An antibody Fv against an archaeal DUF5655 domain-containing protein

An aspartate, carrying its negative charge on a loop, marks the site that this antibody Fv addressed on a DUF5655 domain-containing protein from Archaea. Nearby lie hydrophobic side chains on strands and a proline in a helix. All structures and binding effects described here came from computation, and none was measured.

Target sequence: MGKFGEGVRTSPTDTYLSILKGGKKFAVVQATSNRLDIGIKLKGVPAKGRFEDSGPWKGMVTHRVRISDPKQIDAELFTWLKQAYDKA

Starting Fv: VH: QVQLQQSGPELVKPGASVKISCKASGYYLQFHPISWVKQRPGEGPEWIGRINSLPDVTSSTGKFKDKATLTADKSSNTAYIHLSSLTSEDSAVYFCARVTGPTGMDYWGQGTTLTVSS VL: DIQMTQSPASLSASVGEAVTITCRLSENVYDFLAWYQQKQGKSPQLLVYRASNLFEGVPSRFSGSGSGTQFSLKINSLQPEDFGTYYCQHRYSLPYTFGGGTKLEIK

Backbone model:
């Protein structure tokens, strides 16, 4: 996250961590149960595979990636995050 | 079973440093923030700070910014608090706690007693 | 920092009675307030999150209410295991400060 130029900011709530570029949210991170959920704001990209529709986060982000194993934190995930950062 | 196991009691002299560990089991440490809390005898808890591993972000109160350094080691599933330049004011029980987004600080370590004595 | 005031500081009650503990804050935290129980020599344990939600395993005799700057924890029909110290904590903005505590003792 520091690689994208602006640091991570805490949301006004305790439930998730918002990730912003110049005050614009492009991702959110939430620990749920034994899983990590990453919301990504990337309009116009269809959901496919791990890059799911946002589900309960409709309106805040466009997609969700569910992480249940550390190996799922991979280059594919960082590619989506970078695309969201660039469009923010 | 989510469990946080802290290192044992510490007795140290003023001016020294100490590192307290918090080993997680039953989940991946890097998925959840860890918060640290100080509690002096007869007082309420005092929030020190929080470390996230994803993203790699640490937050603390201004009171503790020069006193406490929070780290985590994903390979050992262990979080640490490093306390420096110790004084008698640092004598307390230190707790780690897991943070879950919907619920907050849901699982706590057993606490580590730090005694700073001249 | 958001200032938190718990009342009462201590309370004596008998098994079977109902008690209410309050937490007042210097700023609006909406519903981002938690309650903890701490027994002597032990770590705090989460009871209530987001003002009114019971954490898993917490008995239904506990209930939380309130919003904004004023919150309450009510314990109906006290049991012997309920004696200890209770803390509120806001989780609205950093730092996540705690109240000063309410010590609940058996009468």

Residues are numbered sequentially along each chain, not by an antibody scheme. In the starting model, light-chain Arg91 formed a salt bridge with that aspartate, the target's Asp14. Heavy-chain Phe31 lay against target Arg35, Leu36 and the stretch from Ile67 to Pro70, while heavy-chain Gly101 made a backbone hydrogen bond with target Ala31. Each design was built on the running best, initially this Fv, and compared with it.

Tryptophan in place of light-chain Tyr92 came out behind in the prediction. This CDR-L3 tyrosine had no steady contact with the target, and the variant could not be placed with confidence, so contacts do not explain the result.

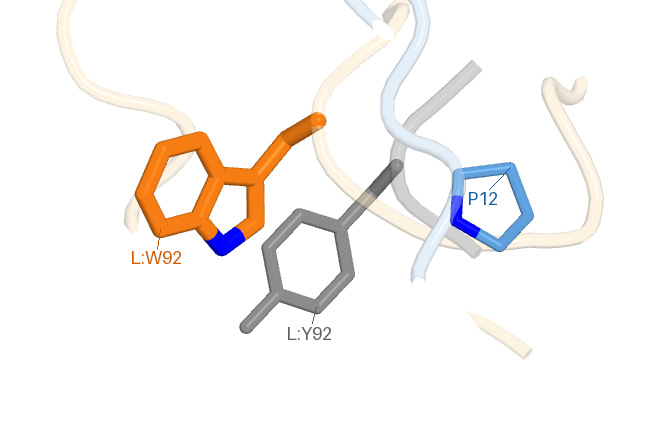
Tryptophan in place of light-chain Tyr92 near target Pro12, with the old side chain gray, the new one orange and target residues blue. Only one of the repeated predictions is pictured each time, with dashes for its possible hydrogen bonds; the text goes by what most predictions agree on, which may be fewer bonds.

With glutamate in place of heavy-chain His32 and serine in place of heavy-chain Thr100, predicted binding was weaker. The histidine, in CDR-H1, had rested on target Ala31 and Ser33, and the threonine, in CDR-H3, on target Thr32. Trading a ring for a charge or losing a methyl group could have loosened this packing, but no reliable pose emerged and neither mutation was tested alone.

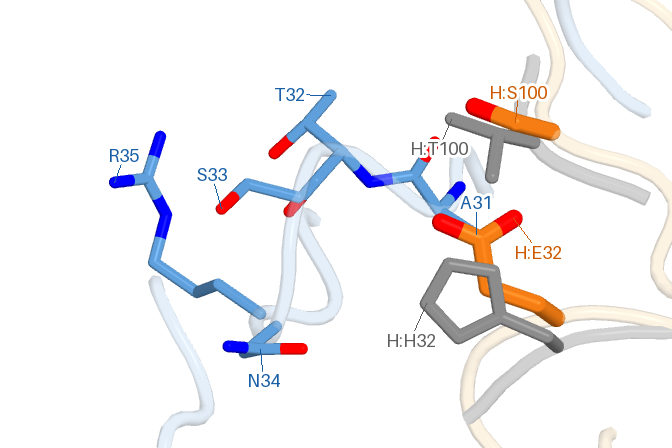
Glutamate in place of heavy-chain His32 and serine in place of heavy-chain Thr100, overlaid on the earlier pose beside target Ala31 to Arg35.

Leucine in place of heavy-chain Pro102 was predicted to bind worse. The CDR-H3 proline had only grazed target Thr15, Gln30 and Ala31. A branched side chain may have fitted poorly here, although the variant's placement was too uncertain to tell.

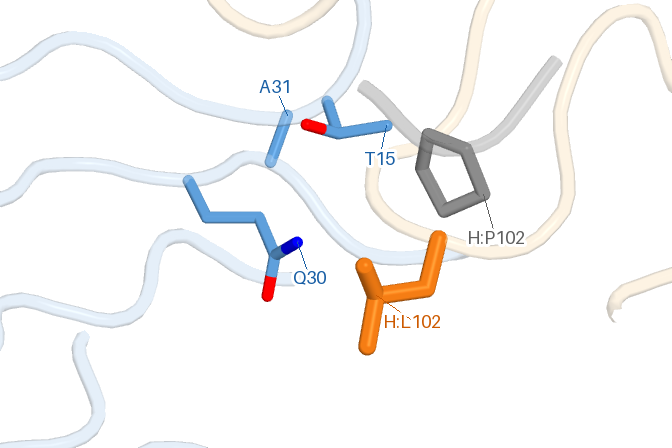
Leucine in place of heavy-chain Pro102, with target Thr15, Gln30 and Ala31.

Arginine in place of heavy-chain Leu54 made the Fv less likely to bind, by the model. This CDR-H2 leucine had packed against target Leu36 and Ile73. No dependable pose was found, but such hydrophobic neighbors would probably offer a charged group little in return for shedding water.

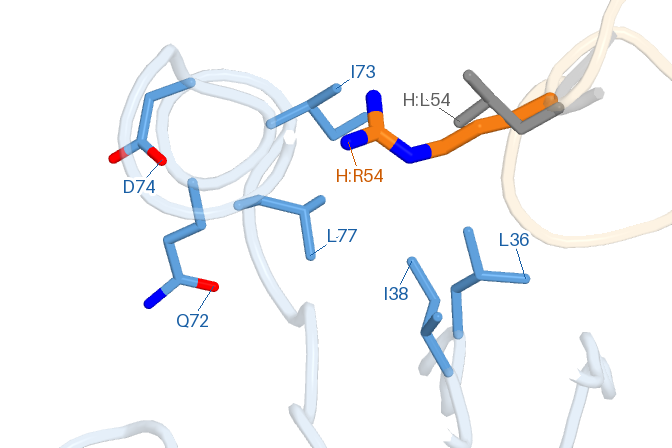
Arginine in place of heavy-chain Leu54, overlaid on the earlier pose near target Leu36 and Ile73.

Tryptophan in place of heavy-chain Pro55, also in CDR-H2, gave weaker predicted binding. The proline had sat on a hydrophobic patch formed by target Met1, Leu17, Ile19 and Val29. The double ring may have been too bulky, though the model settled on no pose that could show this.

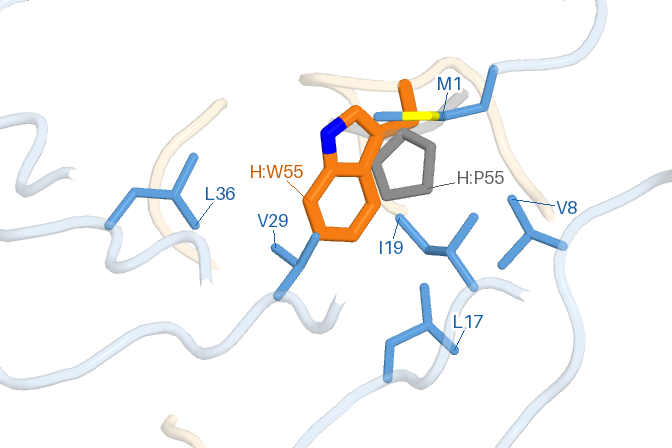
Tryptophan in place of heavy-chain Pro55, overlaid on the earlier pose among target Met1, Leu17, Ile19 and Val29.

Tyrosine in place of light-chain Arg50 came out behind in the prediction. The arginine, in CDR-L2, had just brushed target Thr15. With so little contact beforehand and an uncertain pose afterward, the cause remained unclear.

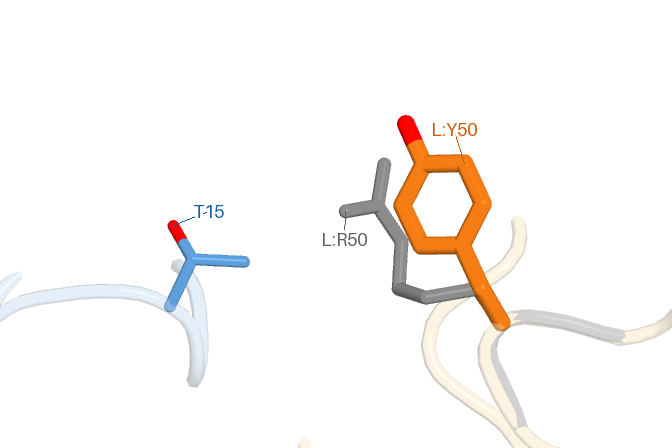
Tyrosine in place of light-chain Arg50, overlaid on the earlier pose beside target Thr15.

A design with leucine in place of light-chain Tyr92 was predicted to bind worse. Like tryptophan, leucine left the complex poorly defined. Since both a larger and a smaller replacement fared badly, the tyrosine may have supported its own loop.

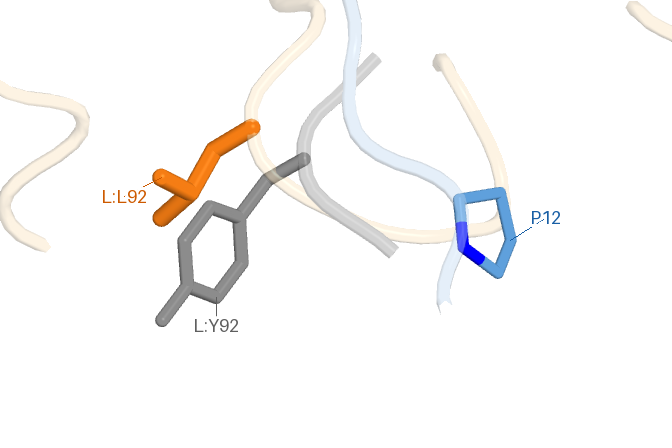
Leucine in place of light-chain Tyr92, near target Pro12.

Isoleucine in place of heavy-chain Tyr28, together with phenylalanine in place of light-chain Arg50, weakened predicted binding. The CDR-H1 tyrosine had lain against target Pro70, a favorable kind of ring-on-ring contact, and the light-chain mutation again exchanged a charge for an aromatic ring. No trustworthy pose resulted, and either could have been responsible. The starting Fv was still the running best.

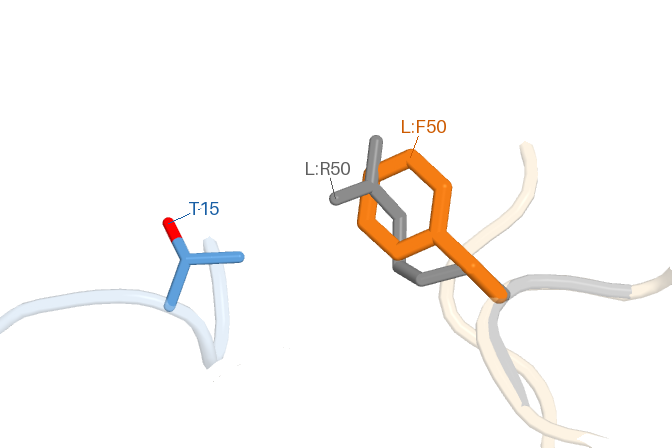
Phenylalanine in place of light-chain Arg50, overlaid on the earlier pose beside target Thr15.

Glutamine in place of heavy-chain Asn52 came out ahead in the prediction. The CDR-H2 asparagine had lightly touched target Leu17, and the longer glutamine also reached target Val29. Elsewhere, heavy-chain Arg98 gained a hydrogen bond to the backbone of target Ser33, and heavy-chain Pro102 settled against target Gln30. The benefit may therefore have come from a small reseating of the loops. This design became the running best.

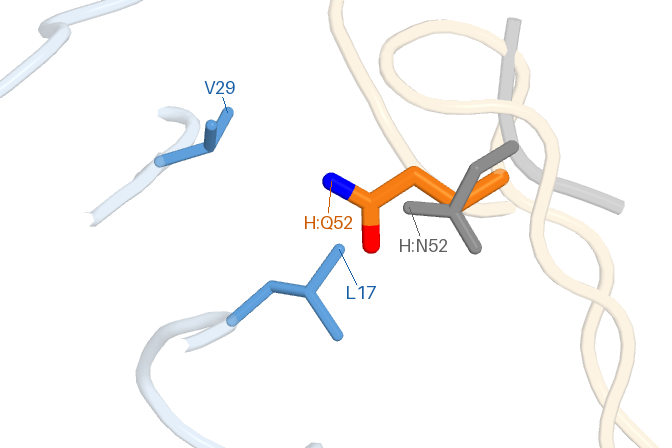
Glutamine in place of heavy-chain Asn52, with target Leu17 and Val29.

With threonine in place of light-chain Tyr96, predicted binding was stronger. Both side chains packed against target Asp14 from CDR-L3, but heavy-chain Arg50 now made hydrogen bonds to the backbone of target Thr13 and Asp14. Removing the large ring plausibly gave that arginine room to approach. Heavy-chain Gln52 also closed on target Leu17, while heavy-chain Gln30 lost target Pro70 and heavy-chain Phe31 lost target Arg35. The threonine was carried forward.

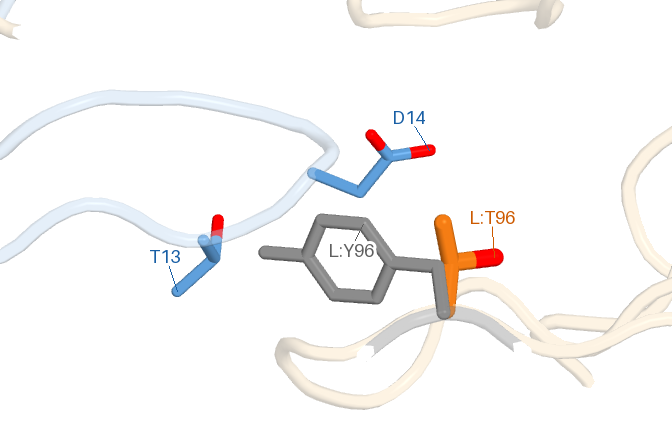
Threonine in place of light-chain Tyr96, with target Thr13 and Asp14.

Leucine in place of heavy-chain Ser59 was less likely to bind, by the model. The CDR-H2 serine had skimmed target Pro12, and leucine pressed against it. Heavy-chain Pro102 gained target Thr32, but heavy-chain Gln52 lost its packing on target Leu17. The added bulk may have nudged the loop out of position, and the serine stayed.

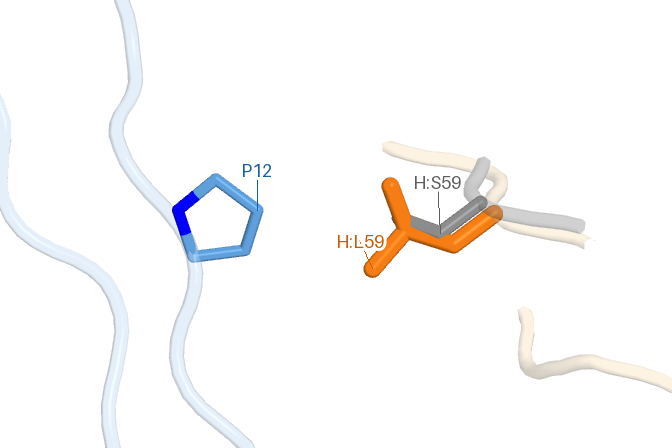
Leucine in place of heavy-chain Ser59, beside target Pro12.

Aspartate in place of light-chain Leu94 was predicted to bind better. The CDR-L3 leucine had packed on target Pro12, Thr13 and Asp14, which the aspartate scarcely touched. Heavy-chain Val57 now met target Pro12 and heavy-chain Val99 met target Asp14, although heavy-chain Arg50 lost its hydrogen bond to the Asp14 backbone. The shorter side chain seems to have let the target loop settle toward the heavy chain. This became the running best.

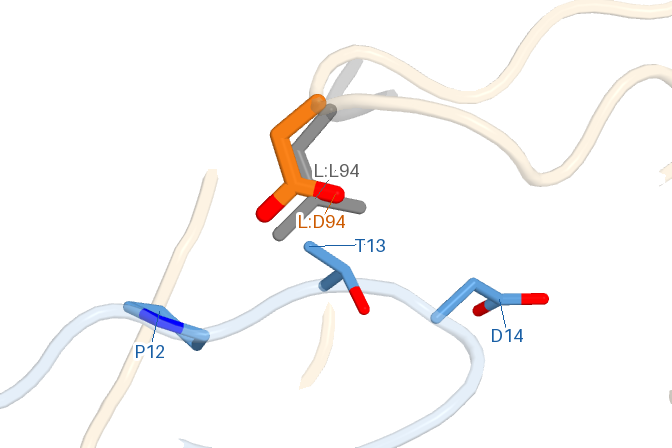
Aspartate in place of light-chain Leu94, with target Pro12, Thr13 and Asp14.

Aspartate in place of heavy-chain Ser59 came out far behind in the prediction and was dropped. Like leucine, it packed on target Pro12, with no other contact changing. Both results suggest that a small residue suited this spot, and holding a charge against a nonpolar ring may have added to the cost.

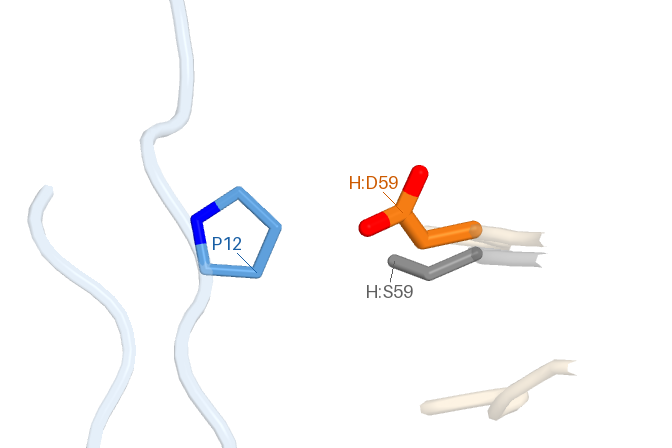
Aspartate in place of heavy-chain Ser59, beside target Pro12.

Phenylalanine in place of heavy-chain Arg50, combined with glutamate in place of light-chain Gln89, made predicted binding much weaker. The CDR-H2 arginine's salt bridge with target Asp14 gave way to packing on target Thr13, Asp14 and Leu17. The CDR-L3 glutamine had grazed Asp14, whereas glutamate made no steady contact. Heavy-chain CDR-H1 gained contacts with target Asn34 and Arg35, but hydrogen bonds to the backbone of target Thr32 and Ser33 disappeared. Removing a positive charge and adding a negative one near Asp14 could each have hurt, and neither mutation was kept.

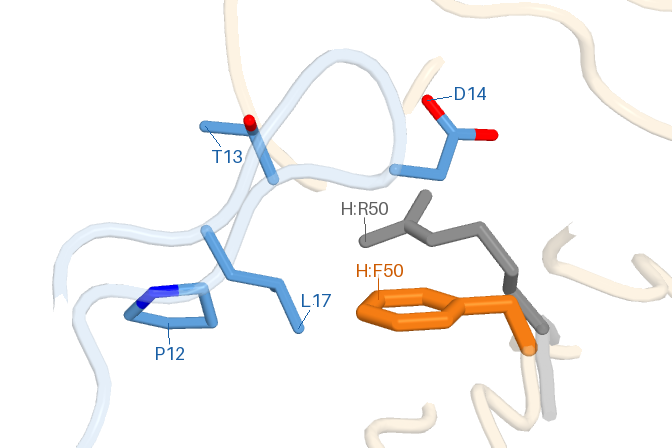
Phenylalanine in place of heavy-chain Arg50, with target Pro12, Thr13, Asp14 and Leu17.

Phenylalanine in place of heavy-chain Pro55 and methionine in place of heavy-chain Pro102 made the Fv more likely to bind, by the model. The proline at 55 had by now been packing on target Met1 and Leu17, and phenylalanine extended this to Val29. Methionine lay on target Thr15, whereas its predecessor had lain on Gln30. Heavy-chain Phe31 and His32 gained packing on target Arg35 and Ser33, while heavy-chain Gln52 and Leu54 lost it on target Leu17 and Leu36. A single ring and a flexible, unbranched side chain may have fitted where tryptophan and leucine had not, though those were tested in the starting Fv. Both mutations entered the running best, their separate contributions unknown.

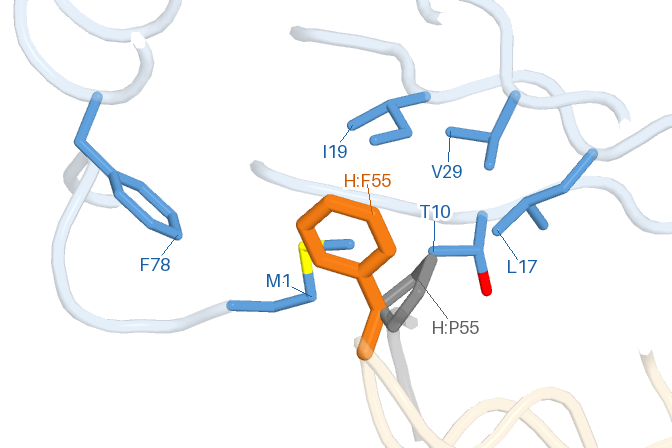
Phenylalanine in place of heavy-chain Pro55, with target Met1, Leu17 and Val29.

Leucine in place of light-chain Asp94, a reversion, was predicted to bind worse. Packing on target Pro12, Thr13 and Asp14 returned, as did the hydrogen bond from heavy-chain Arg50 to the Asp14 backbone. However, heavy-chain Arg50, Val57 and Val99 lost packing on the same loop. This mirrored the earlier exchange, suggesting that leucine obstructed the heavy chain, and the aspartate stayed.

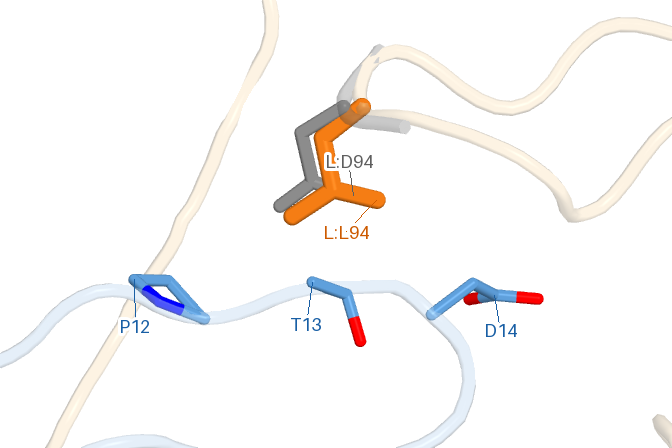
Leucine in place of light-chain Asp94, with target Pro12, Thr13 and Asp14.

With lysine in place of light-chain Arg91, predicted binding was far weaker. Lysine preserved the salt bridge with target Asp14 but lost the arginine's hydrogen bond to the Asp14 backbone and its packing on target Asp14 and Thr15. Light-chain Thr96 and heavy-chain His32 also lost contacts. Charge alone was apparently insufficient, since arginine's broad, flat guanidinium group can bond in several directions at once.

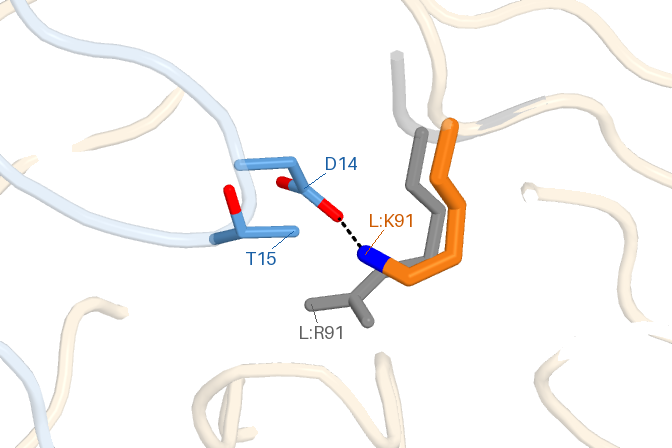
Lysine in place of light-chain Arg91, with target Asp14 and Thr15.

Serine in place of heavy-chain Phe31, with tyrosine in place of light-chain Thr96, came out far behind in the prediction. The complex could no longer be modelled with confidence. Serine could hardly cover the surface that the CDR-H1 ring had occupied, from target Arg35 and Leu36 to Ile67 through Pro70, and tyrosine undid a favorable mutation beside target Asp14. Both may have contributed.

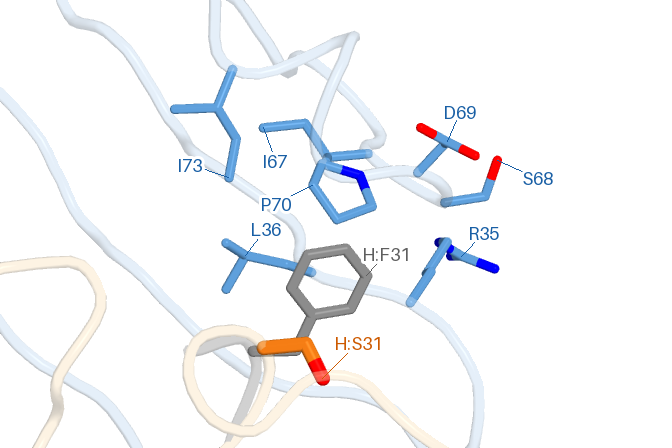
Serine in place of heavy-chain Phe31, overlaid on the earlier pose near target Arg35, Leu36 and Ile67 to Pro70.

The best design overall carried heavy-chain Gln52, Phe55 and Met102 with light-chain Asp94 and Thr96. It was predicted to bind far better than the starting Fv, and its interface was modelled with confidence.

Final Fv: VH: QVQLQQSGPELVKPGASVKISCKASGYYLQFHPISWVKQRPGEGPEWIGRIQSLFDVTSSTGKFKDKATLTADKSSNTAYIHLSSLTSEDSAVYFCARVTGMTGMDYWGQGTTLTVSS VL: DIQMTQSPASLSASVGEAVTITCRLSENVYDFLAWYQQKQGKSPQLLVYRASNLFEGVPSRFSGSGSGTQFSLKINSLQPEDFGTYYCQHRYSDPTTFGGGTKLEIK

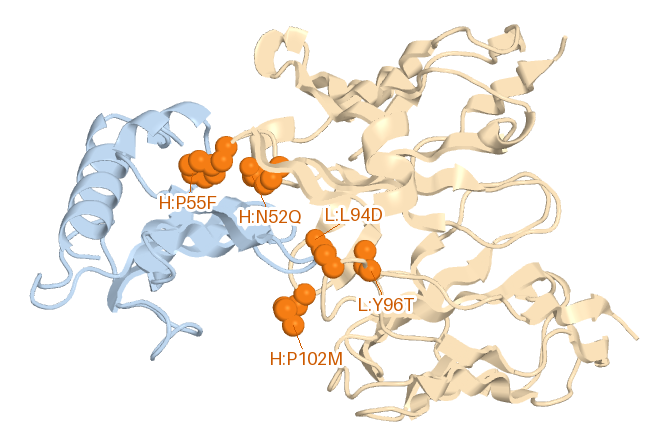
The whole final complex, with the target pale blue, the Fv pale orange and side chains that differ from the start as orange spheres.

For this target, the predictions favor meeting Asp14 with two arginines, light-chain Arg91 and heavy-chain Arg50, which pair with its charge and bond to the backbone of its loop. They favor compact residues around them at light-chain 94 and 96 and heavy-chain 59, even at the expense of direct packing. The hydrophobic surfaces appear to suit heavy-chain Phe31 and Tyr28 near target Pro70, heavy-chain Leu54 on target Ile73, and heavy-chain Phe55 on target Met1, Leu17 and Val29, although the evidence for the aromatic rings came from paired mutations. Heavy-chain His32 and Gly101 supply hydrogen bonds to the backbone of target Thr32 and Ala31, and heavy-chain Met102 covers target Thr15. The predictions argue against lysine at light-chain 91, charge at heavy-chain 54 or 59, tryptophan at heavy-chain 55, and crowding the loop that holds the target's Asp14.